Editing an antibody Fv against the BRCT domain of Helicobacter pylori DNA ligase

The antibody covers a surface of the BRCT domain of Helicobacter pylori DNA ligase where a loop runs into a helix, flanked by short strands and a second helix bearing a lysine. Charges of both signs lie here among exposed backbone groups. All structures and binding outcomes below come from computation, not measurement.

Target: KSSSVFNNKTIVLTGTLSKPRQEYAQMLENLGAKISSSVSAKTDFLIAGENPGSKLALAQKHGVSVLNEEELLKRLKELD

Starting antibody: VH: EVTLKESGPALVKPTQTLTLTCTFSGFSLSTPGMEVGWIRQPPGKALEWLANIFYDDRKNYNPSLKNRLTISKDTSKNQVVLTMTNMDPVDTATYYCARQRNDSSDVWGQGTMVTVSS VL: DIQMTQSPSSLSASVGDRVTITCLASEDIKGFLAWYQQKPGKAPKLLIYAADDLASGVPSRFSGSGSGTDYTLTISSLQPEDFATYYCQQRGVSSITFGGGTKVEIK

Predicted structure:
Amino acid sequence: KSSSVFNNKTIVLTGTLSKPRQEYAQMLENLGAKISSSVSAKTDFLIAGENPGSKLALAQKHGVSVLNEEELLKRLKELD
Amino acid sequence: EVTLKESGPALVKPTQTLTLTCTFSGFSLSTPGMEVGWIRQPPGKALEWLANIFYDDRKNYNPSLKNRLTISKDTSKNQVVLTMTNMDPVDTATYYCARQRNDSSDVWGQGTMVTVSS
Amino acid sequence: DIQMTQSPSSLSASVGDRVTITCLASEDIKGFLAWYQQKPGKAPKLLIYAADDLASGVPSRFSGSGSGTDYTLTISSLQPEDFATYYCQQRGVSSITFGGGTKVEIK
Repeated sequence: KSSSVFNNKTIVLTGTLSKPRQEYAQMLENLGAKISSSVSAKTDFLIAGENPGSKLALAQKHGVSVLNEEELLKRLKELD
Repeated sequence: EVTLKESGPALVKPTQTLTLTCTFSGFSLSTPGMEVGWIRQPPGKALEWLANIFYDDRKNYNPSLKNRLTISKDTSKNQVVLTMTNMDPVDTATYYCARQRNDSSDVWGQGTMVTVSS
Repeated sequence: DIQMTQSPSSLSASVGDRVTITCLASEDIKGFLAWYQQKPGKAPKLLIYAADDLASGVPSRFSGSGSGTDYTLTISSLQPEDFATYYCQQRGVSSITFGGGTKVEIK
């Protein structure tokens, strides 16, 4: 498996994104990530689009790394 | 305030082509992440998604109807147009357009009833 | 194509009751699920997006939960204005599917 930063990572997506969440989910799963619907202490990244809901606060409470869409796209582009 | 309004004929004969226009205000379909979709509801029945169009002109169609559907937009007029060919009485429904974001339809038009009969 | 099975198709309840509506997806939809309320003669209204995020202006008695294939809408204390039909909706890459609806009626 590729040595991507997302391999074996648990990721939650929230907020308004420029692509459907399923599209991002498929991209990340292809890189070895697991997509979850809820944030927990086991979550490695929250991908937060615009106007994120309660998931952002929960990620901050658990110390989960937060990426916005621009940061996600940069990391995805680097793996090409 | 975000609004959407559907316009088009209330009565269509079988085999004719239906053209519906969604005119919206309060947002731009050129904004990343914005979509406009069409959903219909036959009287007394469940909602059925028809098509959507993205800010970047990508389009998706309900697979069971895609040979009959065409969606387009005119961003400068704040309009989205749906065309549905070969109308049949089973297509009688209220047709809604809606703004879509966050993978959901967050603002809906009031709907327009289209009856298909001879 | 993803099938959405919503249950029950109808229920009767009294003001103040806790109401639970279930939506089952034919495959893992990863929380990409919305709930809508529709009153007769009106357009649907978004209640919940992303499985558990409350839409703007929606009362806190509404909540969503679930993961994978199993999702639930809960109304913690039913109010007179909550008698309506409720729909779930999933969003895939290229398609959207609604559940069959749940009619909540006054007992």

H: and L: mark the antibody's heavy and light chains, and target residues have no prefix. Numbering is sequential along each chain.

At the start, H:Asn102 and H:Asp103 in CDR-H3 engage Thr16 and Arg21, while H:Phe54 and L:Arg91 rest against Pro20 and L:Phe32 lies along the adjoining helix. Salt bridges join H:Arg58 to Glu23, L:Lys30 to Glu29, and both L:Asp52 and L:Asp53 to Lys55. Each trial edits the current lead, the best design so far.

1. L:D53L, in CDR-L2, is predicted to weaken binding. The aspartate hydrogen-bonds to Ser54 and pairs with Lys55, and a leucine side chain can do neither. The variant has no reliable pose, so blaming those lost contacts is an inference. The starting design remains the current lead.

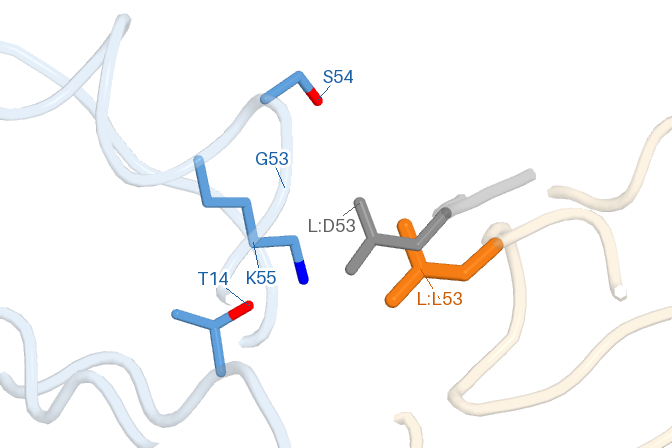
L:D53L beside Gly53, Ser54 and Lys55, with the old side chain gray, the new one orange and target residues blue. These views use one predicted model apiece and draw its polar contacts as dashes; the text follows the consensus of the predictions, so the two can differ.

2. With L:G92D, in CDR-L3, predicted binding is essentially unchanged. Glycine and aspartate both merely graze Gln22, so the added charge finds no evident partner. Glycine stays.

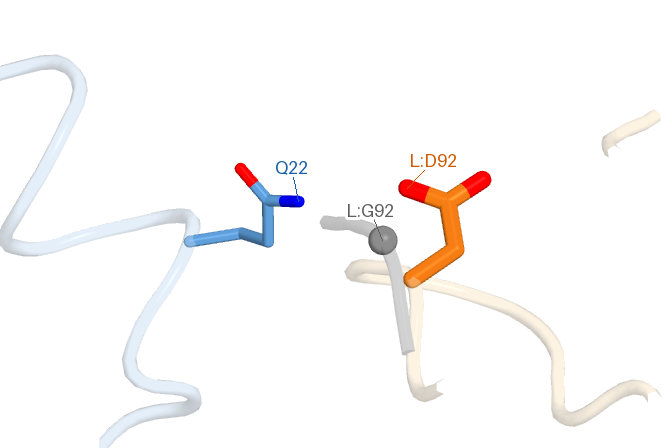
L:G92D near Gln22.

3. H:Y55F, in CDR-H2, is about level with the current lead by the score. Tyrosine brushes Ser18, and phenylalanine settles against it more fully. The hydroxyl seems dispensable, but removing it brings no clear gain, and the edit is not kept.

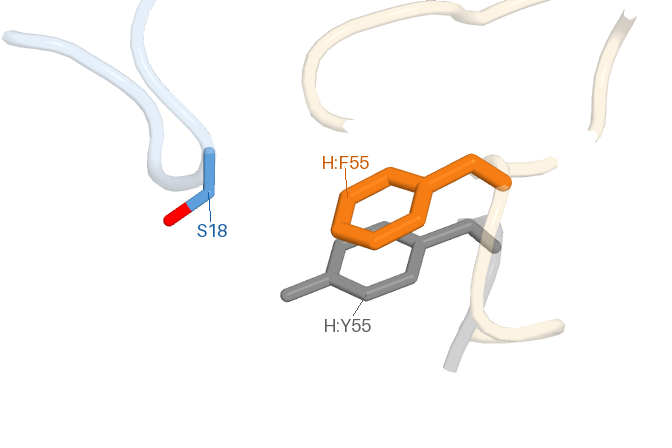
H:Y55F next to Ser18.

4. Together, H:G33F and H:F54Q are predicted to diminish binding sharply. The CDR-H1 glycine lies close to Leu17 and Ser18, and the CDR-H2 phenylalanine covers Pro20. The variant cannot be placed with confidence. Crowding at the first site or a polar amide against the proline could be responsible, and both edits are dropped.

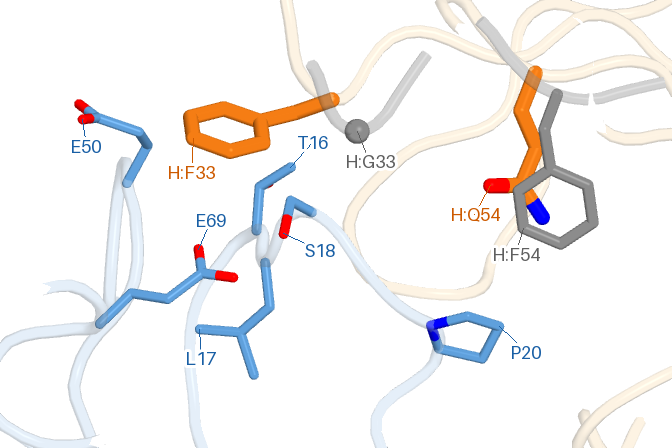
H:G33F and H:F54Q with Thr16, Leu17, Ser18 and Pro20.

5. H:R58S, in CDR-H2, leaves predicted binding much the same. The Glu23 salt bridge goes and serine makes no lasting contact, while H:Asn102 gains packing against Gly15. The bridge may be worth little, as is common for ion pairs exposed to water. The current lead retains arginine.

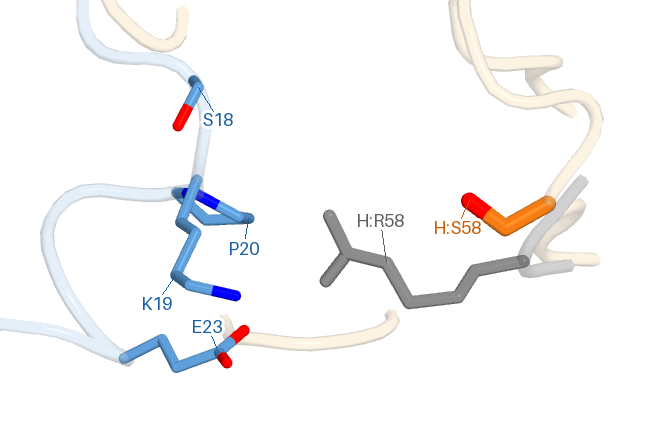
H:R58S with Lys19, Pro20 and Glu23.

6. H:D103R is inferior by the score and is set aside. The aspartate lies against Pro20 and Arg21, hydrogen-bonds to the Arg21 backbone and forms a salt bridge with its side chain. No dependable pose emerges for the variant, but one arginine facing another would plausibly repel it.

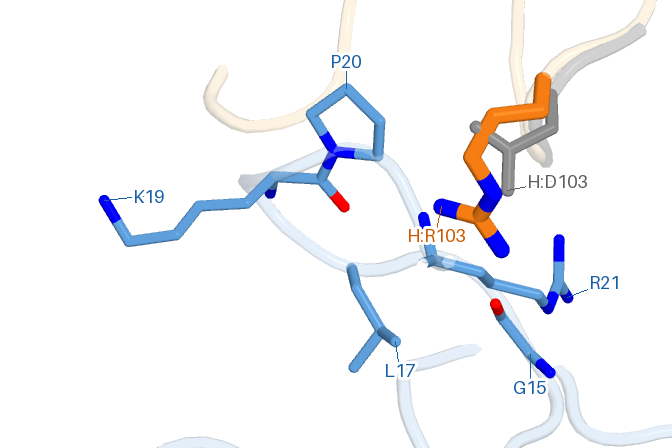
H:D103R laid onto the earlier design's pose, with Pro20 and Arg21.

7. Combining H:Y55Q with L:K30Q reduces predicted binding. The tyrosine only skims Ser18, whereas the CDR-L1 lysine packs against Glu29 and Ile35 and pairs with the glutamate. Losing that charge is a reasonable suspect, though two edits and an uncertain pose leave the cause open. Neither is kept.

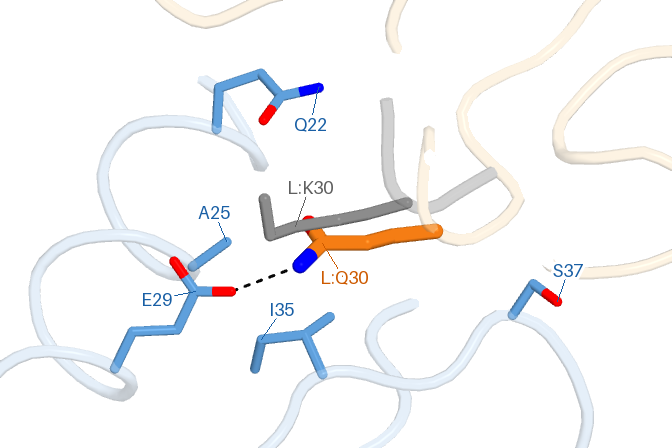
L:K30Q with Ala25, Glu29 and Ile35.

8. L:Y49N with L:V93S is predicted to strengthen binding, and the pair enters the current lead. The framework tyrosine lightly touches Asn51 and Gly53, and its replacement has no steady contact. In CDR-L3, valine packs against Gln22, which serine hardly reaches. These thinner contacts do not explain the gain. It may be indirect, since H:Asn102 now packs against Gly15 and L:Asp53 against Lys55.

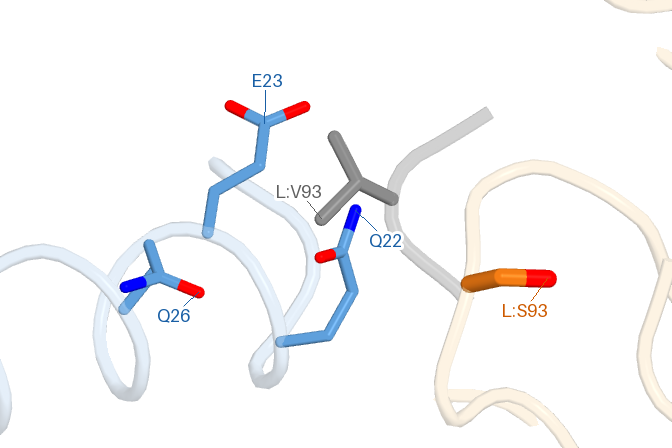
L:V93S with Gln22, Glu23 and Gln26.

9. H:D103L plus L:K30S is far inferior by the score and is discarded. The salt bridges to Arg21 and Glu29 both disappear, and the antibody is modelled in a different pose, with leucine on Gly63 and Val64 and serine just reaching Ala41. This suggests that one or both charge pairs help set the orientation.

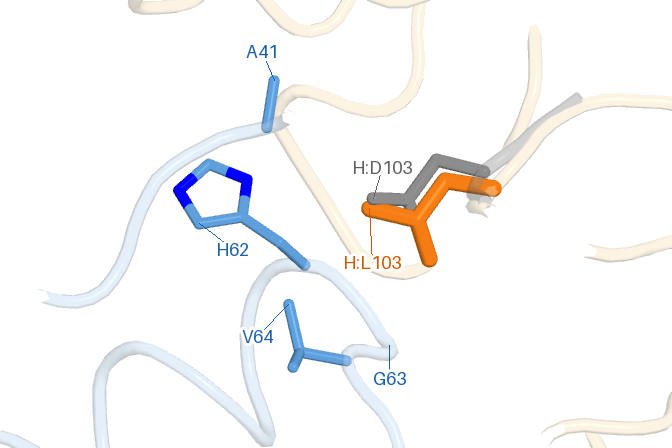
H:D103L with Gly63 and Val64, the old binder laid onto the new pose.

10. With L:D52Q and L:G92T, predicted binding is reduced. Glutamine in CDR-L2 rests against Ser38 and Lys55 but lacks the aspartate's salt bridge, and threonine, like glycine, scarcely meets Gln22. Among other shifts, L:Asp53 pairs with Lys55 but loses its hydrogen bond to Ser54. Disturbance of this acidic pair seems the likelier cause, although it is not isolated. The current lead stands.

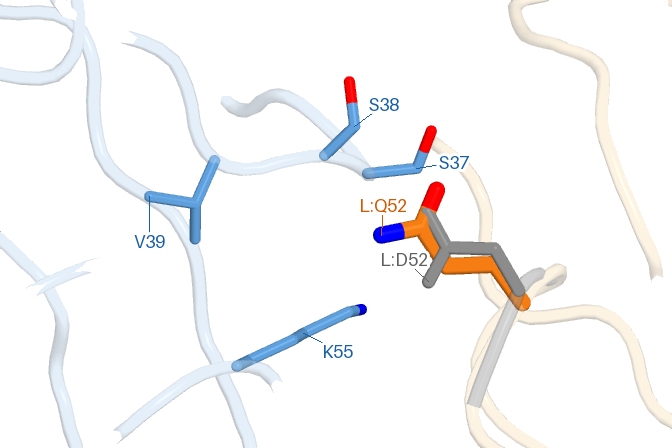
L:D52Q with Ser37, Ser38 and Lys55.

11. L:D53M and L:S94N are predicted to weaken binding greatly, and neither is adopted. The aspartate bonds to Ser54 and lies against Lys55, while the CDR-L3 serine has only a glancing contact with Gln22. There is no trustworthy new pose, but methionine, like leucine earlier, lacks the carboxylate this polar site appears to favor.

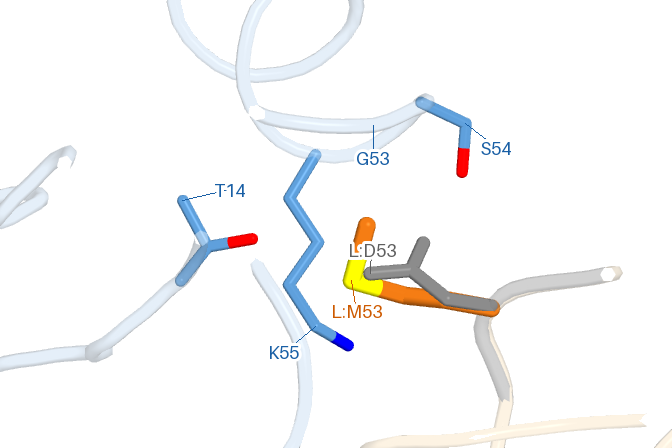
L:D53M laid onto the earlier design's pose, with Ser54 and Lys55.

12. Pairing H:G33I with L:D53T reduces predicted binding severely, so both are dropped. Isoleucine adds branched bulk where glycine skirts Thr16, Leu17 and Ser18. Threonine can hydrogen-bond, but offers Ser54 and Lys55 less reach and no charge. With the pose unresolved, either edit could be at fault.

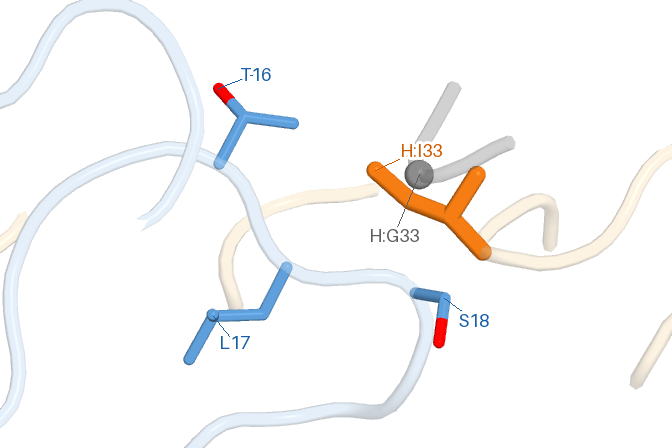
H:G33I with Thr16, Leu17 and Ser18.

13. H:Y55W is superior by the score and joins the current lead. Tyrosine by now packs against Ser18, and tryptophan instead hydrogen-bonds to that residue's backbone. L:Lys30 also regains contact with Ile35. The indole probably holds its NH donor in a suitable position, something phenylalanine cannot supply and tyrosine or flexible glutamine may not match.

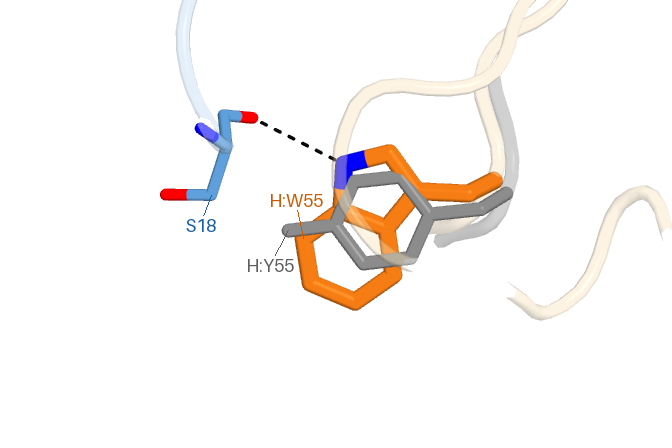
H:Y55W next to Ser18.

14. H:G33R with L:G31E is predicted to diminish binding markedly and is not retained. The heavy-chain glycine borders Thr16 through Ser18, and the CDR-L1 glycine grazes Ser37. No convincing pose is found. Long charged side chains may not fit these close approaches, or may disturb loop shapes that glycine permits.

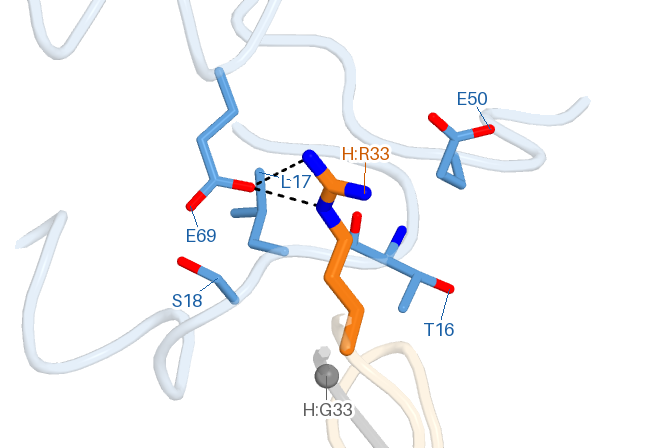
H:G33R with Thr16, Leu17 and Ser18.

15. H:F54L and H:N102G are predicted to boost binding substantially, and both are carried forward. Leucine preserves the nonpolar contact with Pro20. Glycine gives up the asparagine's packing against Gly15 and Thr16 and its hydrogen bonds to Thr16, but keeps the backbone bond to Arg21. Elsewhere, H:Pro32 meets Ser18, L:Asn49 hydrogen-bonds to Arg21 and L:Asp53 packs against Gly53. Smaller side chains may let the surfaces settle closer, though neither edit can be credited alone.

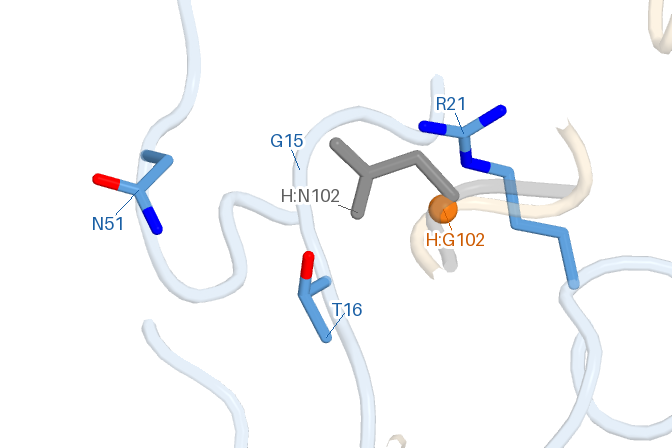
H:N102G with Gly15, Thr16 and Arg21.

16. L:G31L is far inferior by the score, and glycine stays. The glycine makes only faint contact with Ser37, yet leucine leaves the complex without a well-defined pose. This single edit suggests that the position needs glycine's small size or backbone freedom, which would also fit trial 14.

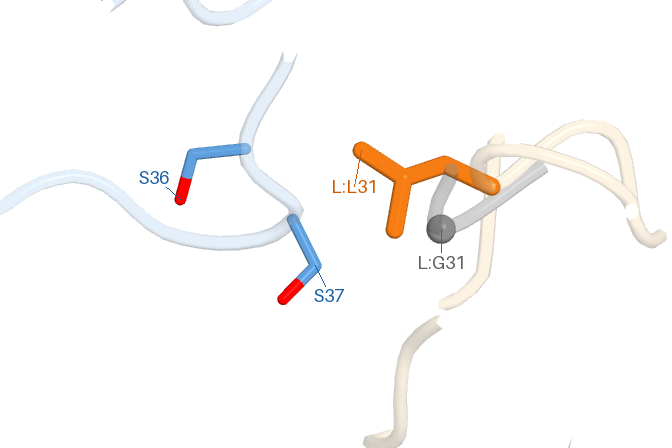
L:G31L with Ser36 and Ser37.

The best design overall comes from trial 15 and carries H:F54L, H:Y55W, H:N102G, L:Y49N and L:V93S. Its predicted binding is much improved over the start, and its interface is modelled with confidence.

Final antibody: VH: EVTLKESGPALVKPTQTLTLTCTFSGFSLSTPGMEVGWIRQPPGKALEWLANILWDDRKNYNPSLKNRLTISKDTSKNQVVLTMTNMDPVDTATYYCARQRGDSSDVWGQGTMVTVSS VL: DIQMTQSPSSLSASVGDRVTITCLASEDIKGFLAWYQQKPGKAPKLLINAADDLASGVPSRFSGSGSGTDYTLTISSLQPEDFATYYCQQRGSSSITFGGGTKVEIK

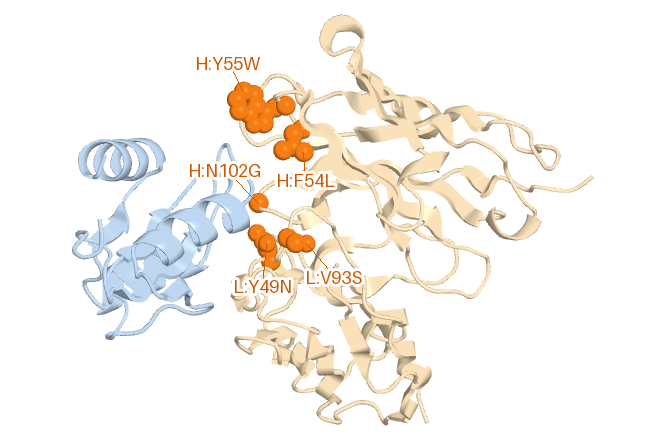
The whole final complex, with the target pale blue, the binder pale orange and side chains that differ from the start as orange spheres.

For this target, the predictions favor acidic side chains facing the basic ones: H:Asp103 at Arg21, and L:Asp52 and L:Asp53 around Ser54 and Lys55. Single edits support H:Asp103 and L:Asp53, while the case for L:Asp52, and for L:Lys30 opposite Glu29, rests on paired edits. The H:Arg58 bridge to Glu23 appears optional.

They also favor a nonpolar residue such as H:Leu54 on Pro20, a rigid donor such as H:Trp55 at the Ser18 backbone, and, in the combinations tried, compact H:Gly102 and polar L:Asn49 beside Arg21. L:Phe32 on the helix and the backbone bonds from L:Ala50 and L:Gly66 persist but are untested. The changes to avoid, by these predictions, are removing or reversing the anchoring charges and adding bulk at L:Gly31 or, probably, H:Gly33, which is only ever edited alongside another position.